# Side-chain swaps in a minibinder against immunity protein Imm1

The target is immunity protein Imm1 from Saccharomonospora.

Target sequence: MTYHAAITNSSQAHHELPVSTPDDVDELLTVLDRDDVHTVTVRDGEEDPALDVQVHGGYGYLLYAGEELLAYSVGDPDSPALTDRSESAFPAGSGVPLEALRAALREFVDTGGSVPSSVAWQEATVD

Starting binder sequence: MTLEERIEELEFYVYSKGSLSESQRKYAKRELKVLKFMVSVNEFKTPEEKESLFRKLEEIKEYLERNQ

Computed backbone of the complex, before any changes:
């Protein structure tokens, strides 16, 4: 398992960062806070699963996309929805503290893609 | 990148290849699930805009099923 964060910034540049060590996760969190970076996918190439993440307003937003599960984070009821035709969209109440996002990224990578236990999850359903 | 642009990238990925391997099909199906969820949650100016995006995603799904 070799996880990378796939990043497309607002200038359309496409690049990847390795996500293997605690330092890699800390670097990724810094990248997620940049104004020109919105959604990042942590993945092993095209393999299942992948973890879509976004940071906004001091909250972390997570979508776990696996073969049998599509789920997003349950977070602070006051966390805003992300719904503005961006690369990623999340309902209100999905945002978790950044330390929970850090722990989730660490667990996802360290376990080879297991659903992180540091975050509460709800199934992503489409009406 | 907008949600529309992400959908267009998936269209290019799926439609520009002569055939898709099993792993490429799994990847495309995962992206479809993600994008369908994101379209459902997002706000659009009109219901027609939202429906247009859902239709694009459904067309990709049908294409993958036909070219199994």
């Amino acid at each position: 398992m070799t996880y990378h964060a796939a990043i497309t910034n607002s200038s359309q540049a496409h690049h990847e960062l390795p996500v293997s060590t605690p330092d890699d996760v800390d670097e990724l969190l810094t990248v997620l806070d940049r104004d020109d970076v919105h959604t990042v996918t942590v993945r092993d190439g095209e393999e299942d699963p992948a973890l879509d993440v976004q940071v906004h307003g001091g909250y972390g937003y997570l979508l776990y996309a696996g073969e049998e599960l599509l789920a997003y984070s349950v977070g602070d009821p006051d966390s805003p929805a992300l719904t503005d035709r961006s690369e990623s969209a999340f309902p209100a109440g999905s945002g978790v503290p950044l330390e929970a996002l850090r722990a989730a990224l660490r667990e996802f990578v360290d376990t080879g893609g297991s659903v992180p236990s540091s975050v509460a999850w709800q199934e992503a359903t489409v009406d | 990148m907008t949600l529309e642009e992400r959908i267009e990238e998936l269209e290019f990925y799926v439609y520009s290849k002569g055939s898709l391997s099993e792993s490429q099909r799994k990847y495309a199906k995962r992206e479809l699930k993600v994008l369908k969820f994101m379209v459902s949650v997002n706000e659009f100016k009109t219901p027609e805009e939202k429906e247009s995006l859902f239709r694009k995603l459904e067309e990709i799904k049908e294409y993958l099923e036909r070219n199994q």

Nothing here is measured; all structures and outcomes are computed predictions.

## 1. E to R at position 5

Binder E5, in the first helix, has no lasting contact with the target. Modeling suggests that, upon the swap to R, the binder retains its affinity. R5 finds no steady partner either, which probably explains why reversing the charge matters so little. The starting design remains the best so far.

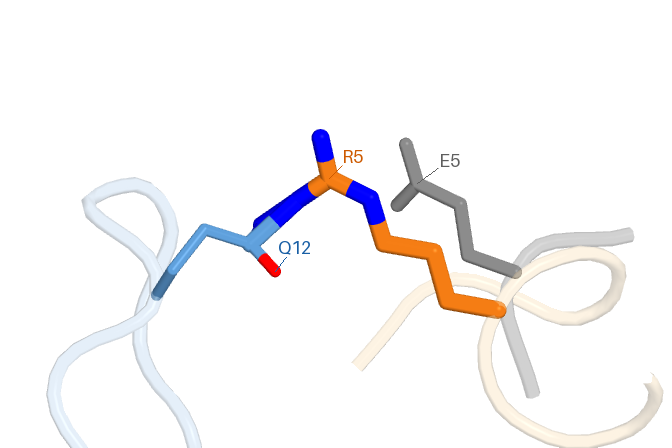
E to R at binder position 5 near target Q12, with the old side chain gray, the new one orange and target residues blue. In every panel, a dashed line is a polar contact in that particular model; only those that persist from model to model count as bonds in the text.

## 2. F to V at position 37

Binder F37, in the second helix, rests against target L63, Y72, P91 and A124. With V in its place, the mutant likely ranks above the starting design in predicted binding.

V37 keeps target Y72 and A124 and reaches L70, while binder Y27 gains target R43 and binder R30 loses its salt bridge to target D48. The smaller side chain may let the helix settle differently on this largely hydrophobic surface. V37 is carried forward.

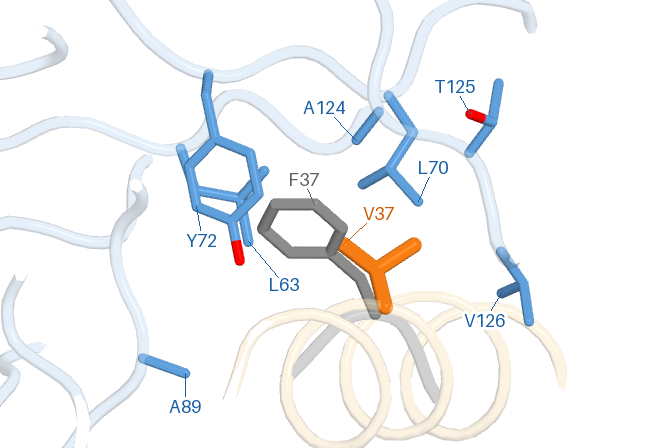
F to V at binder position 37, with target L63, L70, Y72 and A124.

## 3. S to V at position 23 and N to A at position 42

Binder S23, in the second helix, hydrogen bonds to target E47. Binder N42, in a loop, lies against target T83, D84 and A89 and bonds to the D84 backbone. The double mutant is predicted to gain affinity.

V23 leans on target E46, and A42 only grazes target T83 and A89. Binder R30 recovers its salt bridge to target D48. Polar groups are costly to strip of water, so the surrendered hydrogen bonds may have been worth little, although this mutant cannot separate the swaps. Both are kept.

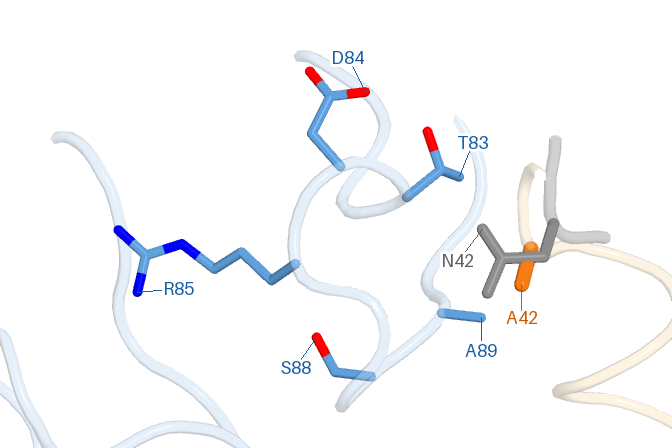
N to A at binder position 42, with target T83, D84 and A89.

## 4. M to F at position 38

Binder M38, in the second helix, sits on target strand residues D52 and L63. Versus the best design so far, the F38 mutant is predicted to be the stronger binder.

The ring keeps those partners and extends to target Y72, S88 and A89, and binder R6 gains a hydrogen bond to the backbone of target E87. A broad, rigid side chain plausibly fills the space between the target's strands and loop better than flexible methionine. F38 is adopted.

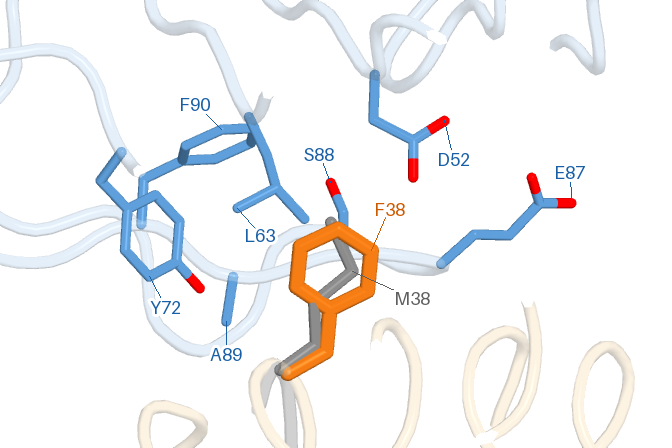
M to F at binder position 38, with target D52, L63, Y72, S88 and A89.

## 5. R to K at position 30 and A to E at position 42

Binder R30, in the second helix, forms a salt bridge with target D48, bonds to the E47 backbone and touches A65. Binder A42 skims target T83 and A89. Given these swaps, the model expects diminished binding.

K30 reproduces the arginine's contacts. E42 presses on target T83, and neighboring binder E43 loses its backbone hydrogen bond to that residue. This hints at a disturbed loop, though either swap could be responsible. Neither is kept.

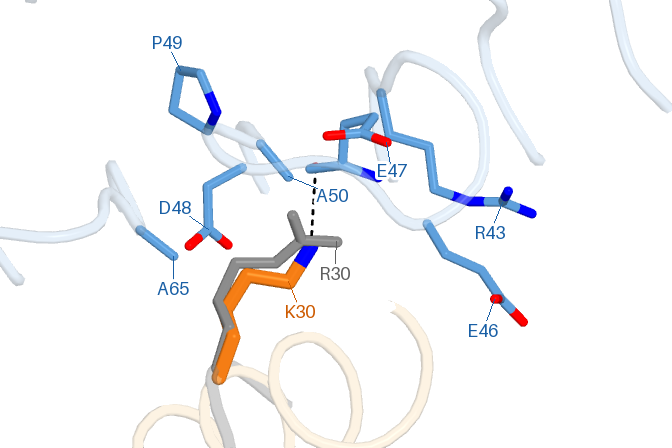
R to K at binder position 30, with target E47, D48 and A65.

## 6. K to R at position 33

Binder K33, in the second helix, only brushes target E67 and L70. Modeling suggests that the binder holds its affinity upon the swap to R. R33 bonds to the backbone of target G66 and lies against L70, but the cost of ordering a long side chain may cancel the benefit. K33 stays.

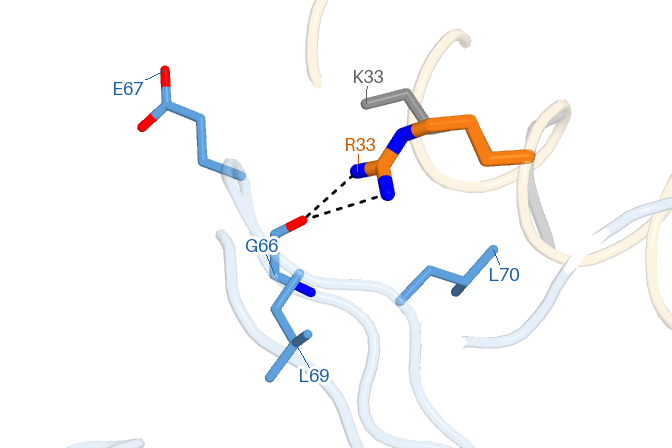
K to R at binder position 33, with target G66, E67 and L70.

## 7. V to L at position 34 and F to R at position 54

Binder V34, in the second helix, contacts target L63, and binder F54, in the third, contacts target V126. With both swaps, the mutant likely ranks far below the best design so far in predicted binding.

L34 still meets target L63, and R54 forms a salt bridge with target D127. However, binder R6 loses its salt bridge to target D52, and binder Y13 lets go of target E46. Extra bulk or the new charge pair may displace the first helix. Both swaps are discarded.

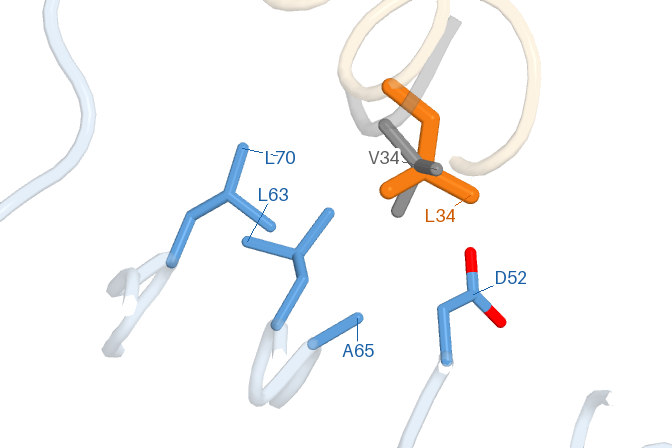
V to L at binder position 34, with target D52, L63, A65 and L70.

## 8. Y to P at position 27

Binder Y27, in the second helix, lies against target E46. The P27 mutant is predicted to lose affinity.

P27 still touches target E46, but binder Y13 loses both its hydrogen bond and its packing there. Proline lacks an aromatic ring and a backbone amide hydrogen, so it may offer less surface while also straining the helix. Y27 is retained.

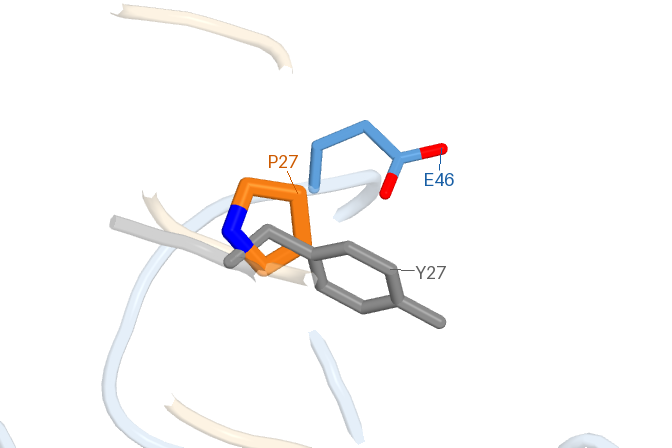
Y to P at binder position 27, with target E46.

## 9. E to R at position 5 and R to L at position 30

Binder E5 has no steady partner, whereas binder R30 engages target D48, A65 and the E47 backbone. Versus the best design so far, the double mutant is probably the stronger binder, according to the model.

R5 now hydrogen bonds to target Q12 and rests against it. L30 gives up the polar links and packs against target D48, A65 and G66, while binder Y27 gains target R43. Nonpolar packing may suit this spot better than a salt bridge that competes with water. R5 alone was neutral in the starting design, which points toward L30, but its new contact could also help. Both are carried forward.

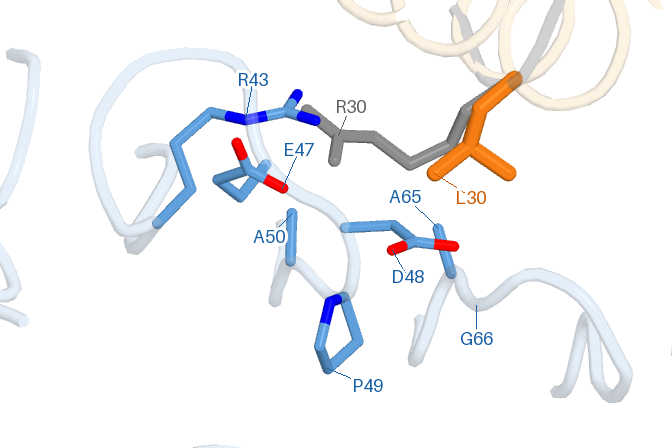
R to L at binder position 30, with target D48, A65 and G66.

## 10. V to N at position 23

Binder V23 makes only glancing contact with target E46 and E47. Given the swap to N, the model expects essentially unaltered binding. N23 hydrogen bonds to target E47, but at the rim of the interface water probably serves about as well. V23 remains.

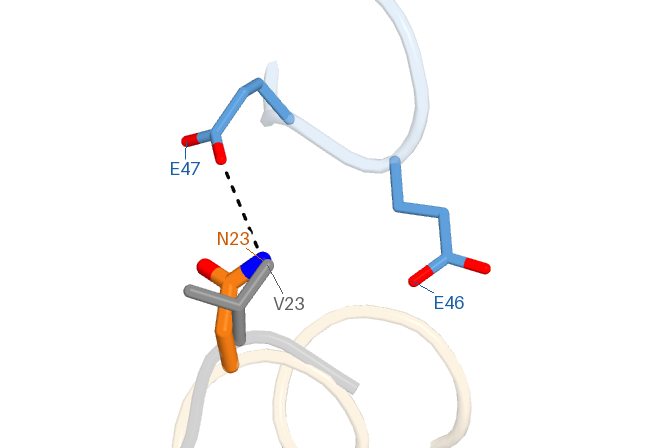
V to N at binder position 23, with target E46 and E47.

## 11. V to S at position 34

Binder V34 rests on target L63. Modeling suggests that, upon the swap to S, the binder retains its affinity. S34 only lightly touches target D52, L63, A65 and L70, so the valine's packing appears dispensable. The best design so far keeps V34.

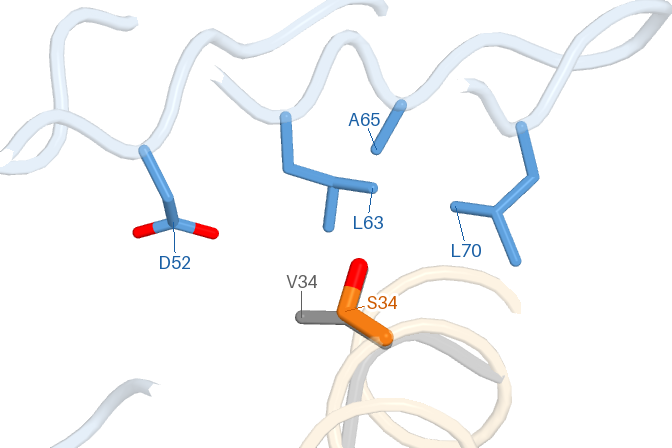
V to S at binder position 34, with target D52, L63, A65 and L70.

## 12. L to R at position 30 and F to M at position 38

Binder L30 covers target D48, A65 and G66, and binder F38 spans target D52, L63, Y72, S88 and A89. With both starting residues restored, the mutant likely ranks below the best design so far in computed binding.

R30 regains its salt bridge to target D48, but M38 falls short of target Y72 and S88. Binder L3 and R6 also lose hydrogen bonds to the backbones of target S86 and E87. This fits a preference for hydrophobic packing, though each swap's share is unknown. L30 and F38 stay.

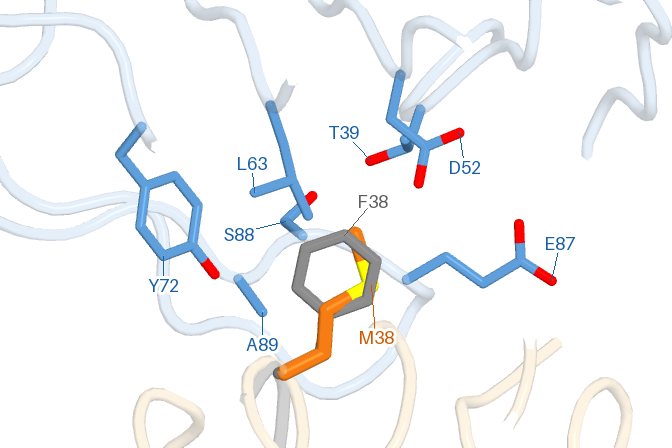
F to M at binder position 38, with target D52, L63, Y72, S88 and A89.

## 13. Y to I at position 27

Binder Y27 now lies against target R43 and E46. The I27 mutant is predicted to lose a great deal of affinity.

The model cannot place this binder reliably, so new contacts cannot be read. Taken with the proline result, the loss suggests that tyrosine's long, flat ring suits these charged side chains better than a compact aliphatic group does. Y27 is kept.

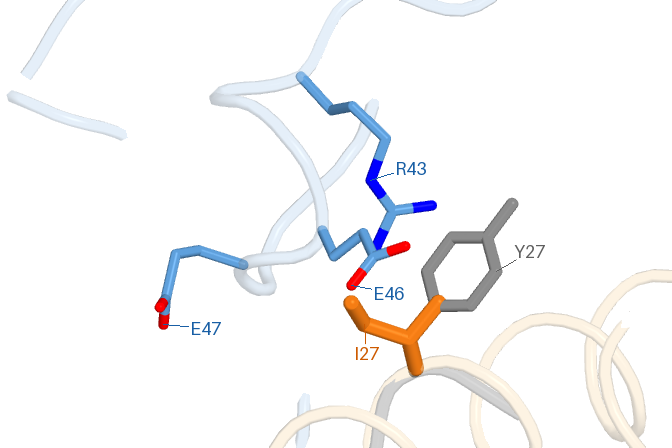
Y to I at binder position 27, overlaid on the earlier design's pose, with target R43, E46 and E47.

## 14. A to N at position 42

Binder A42 is just within reach of target T83 and A89. Versus the best design so far, the N42 mutant is expected to be the weaker binder.

N42 packs against both and bonds to the backbone of target S88, so contacts alone do not explain the loss. The loop may simply favor a small residue, which would also fit mutants 3 and 5. A42 stays.

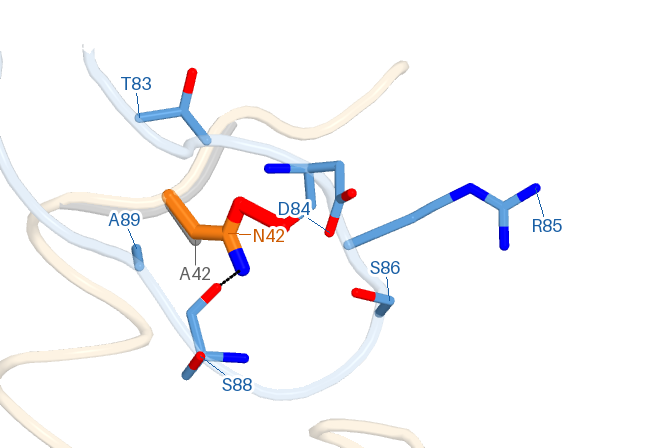
A to N at binder position 42, with target T83, S88 and A89.

## 15. R to E at position 6 and K to A at position 36

Binder R6, in the first helix, forms a salt bridge with target D52 and both touches target E87 and bonds to its backbone. Binder K36, in the second helix, scarcely reaches target V126. Given these swaps, the model expects greatly diminished binding.

No dependable bound arrangement emerges. E6 would put a negative charge beside target D52 and E87, making repulsion the likeliest cause, although A36 is not tested separately. Neither swap is kept.

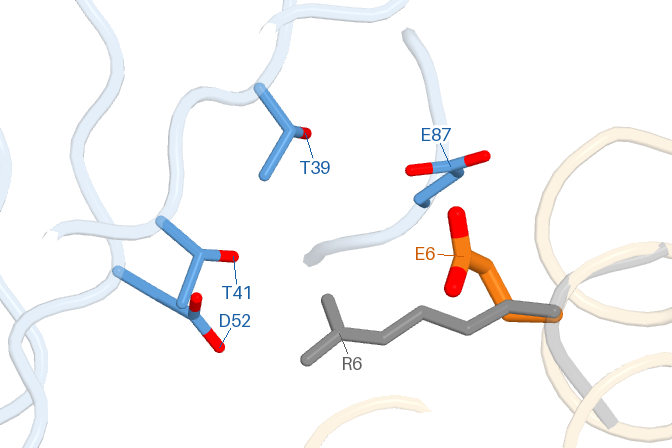
R to E at binder position 6, overlaid on the earlier design's pose, with target D52 and E87.

## 16. E to H at position 9 and V to F at position 34

Binder E9, in the first helix, sits near the like charge of target E87, and binder V34 touches target L63. Modeling suggests that, upon these swaps, the binder loses affinity.

H9 has no steady partner. F34 spreads over target T41, A50, L51, D52, L63 and A65, yet binder L3 and Y13 lose their hydrogen bonds to target S86 and E46. The ring may wedge the first helix away, though H9 could contribute. Both are dropped.

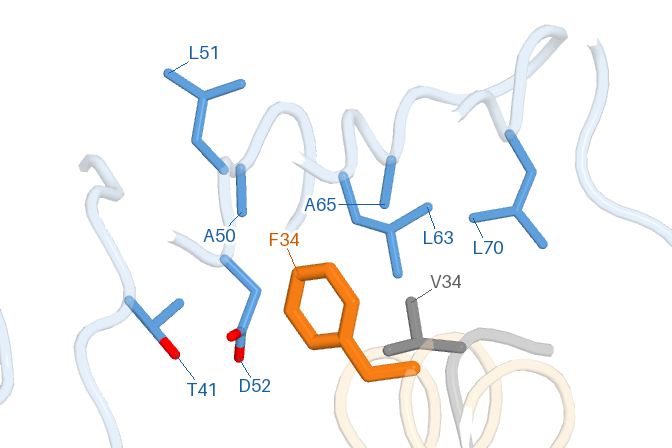
V to F at binder position 34, with target T41, A50, L51, D52, L63 and A65.

## 17. E to D at position 9 and V to F at position 37

Binder E9 lies near target E87, and binder V37 contacts target L70, Y72 and A124. With both swaps, the mutant likely ranks alongside the best design so far in predicted binding.

D9 makes no lasting contact. F37 reaches target L63, Y72, P91, A124 and V126, but binder F38 and V41 lose target Y72, and binder F54 loses target V126. The ring seems to take over its neighbors' contacts. Valine's earlier advantage may depend on the surrounding residues or be offset by D9. E9 and V37 remain.

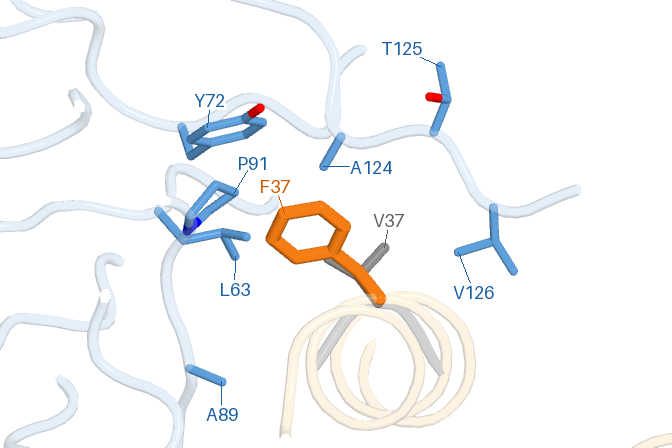
V to F at binder position 37, with target L63, Y72, P91, A124 and V126.

## 18. E to A at position 9

Binder E9 holds its negative charge close to that of target E87. The A9 mutant is predicted to keep the affinity of the best design so far. A9 has no stable target contact, and binder K26 gains a salt bridge to target E67. Any repulsion from E9 is apparently weak, and the swap is not adopted.

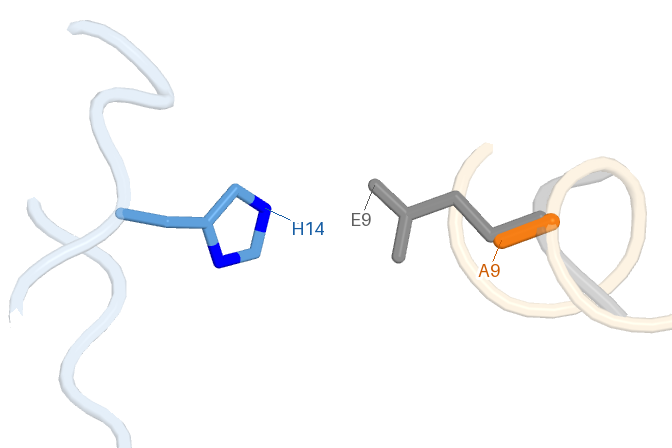
E to A at binder position 9, with target H14.

## 19. V to Y at position 23

Binder V23 skirts target E46 and E47. Versus the best design so far, the Y23 mutant is predicted to be an equally good binder. The ring merely grazes target E47, consistent with a peripheral position that accepts varied side chains. V23 is retained.

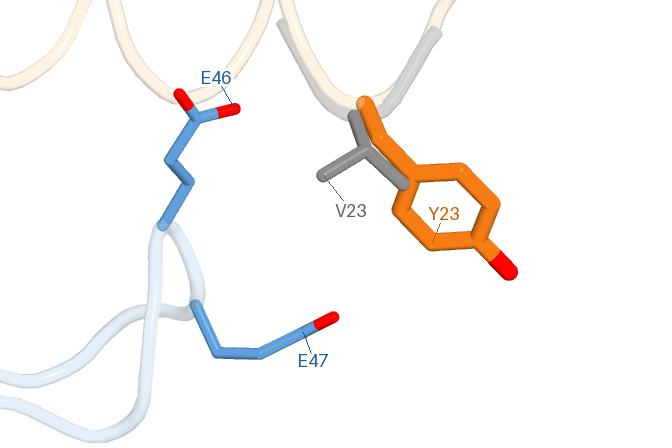
V to Y at binder position 23, with target E46 and E47.

## What the target favors

The best design overall is mutant 9, whose predicted binding is far better than that of the start and whose interface is modeled with confidence. It carries R5, V23, L30, V37, F38 and A42.

Final binder sequence: MTLERRIEELEFYVYSKGSLSEVQRKYAKLELKVLKVFVSVAEFKTPEEKESLFRKLEEIKEYLERNQ

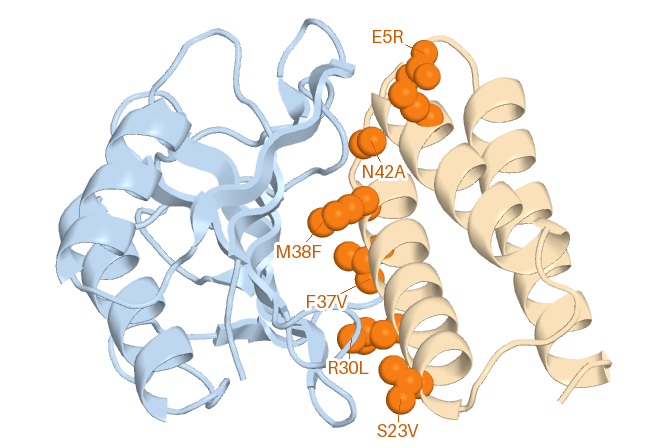
The final complex, with the target pale blue, the binder pale orange and side chains that differ from the start as orange spheres.

The predictions favor a hydrophobic face on the binder's second helix. At its center, an aromatic residue at position 38 links target L63 and Y72 to the S88 and A89 loop. Valine suffices at binder position 37, and leucine appears preferable to arginine at 30. Binder V41, never varied, extends this face to target F90 and P91, and binder F54 covers target V126.

Around this core, the favored binder has tyrosine at 27 against target R43 and E46, arginine at 6 against target D52, and small alanine at 42. Binder positions 9, 23 and 33 tolerate the single swaps tried, and added hydrogen bonds at 23 or 33 bring no predicted gain.

The predictions disfavor proline or isoleucine at binder position 27 and larger polar residues at 42. On the weaker evidence of paired swaps, they also argue against an acid at 6, arginine at 54 and side chains bulkier than valine at 34. New local contacts appear to be a poor trade when they cost the first helix its hold on the target.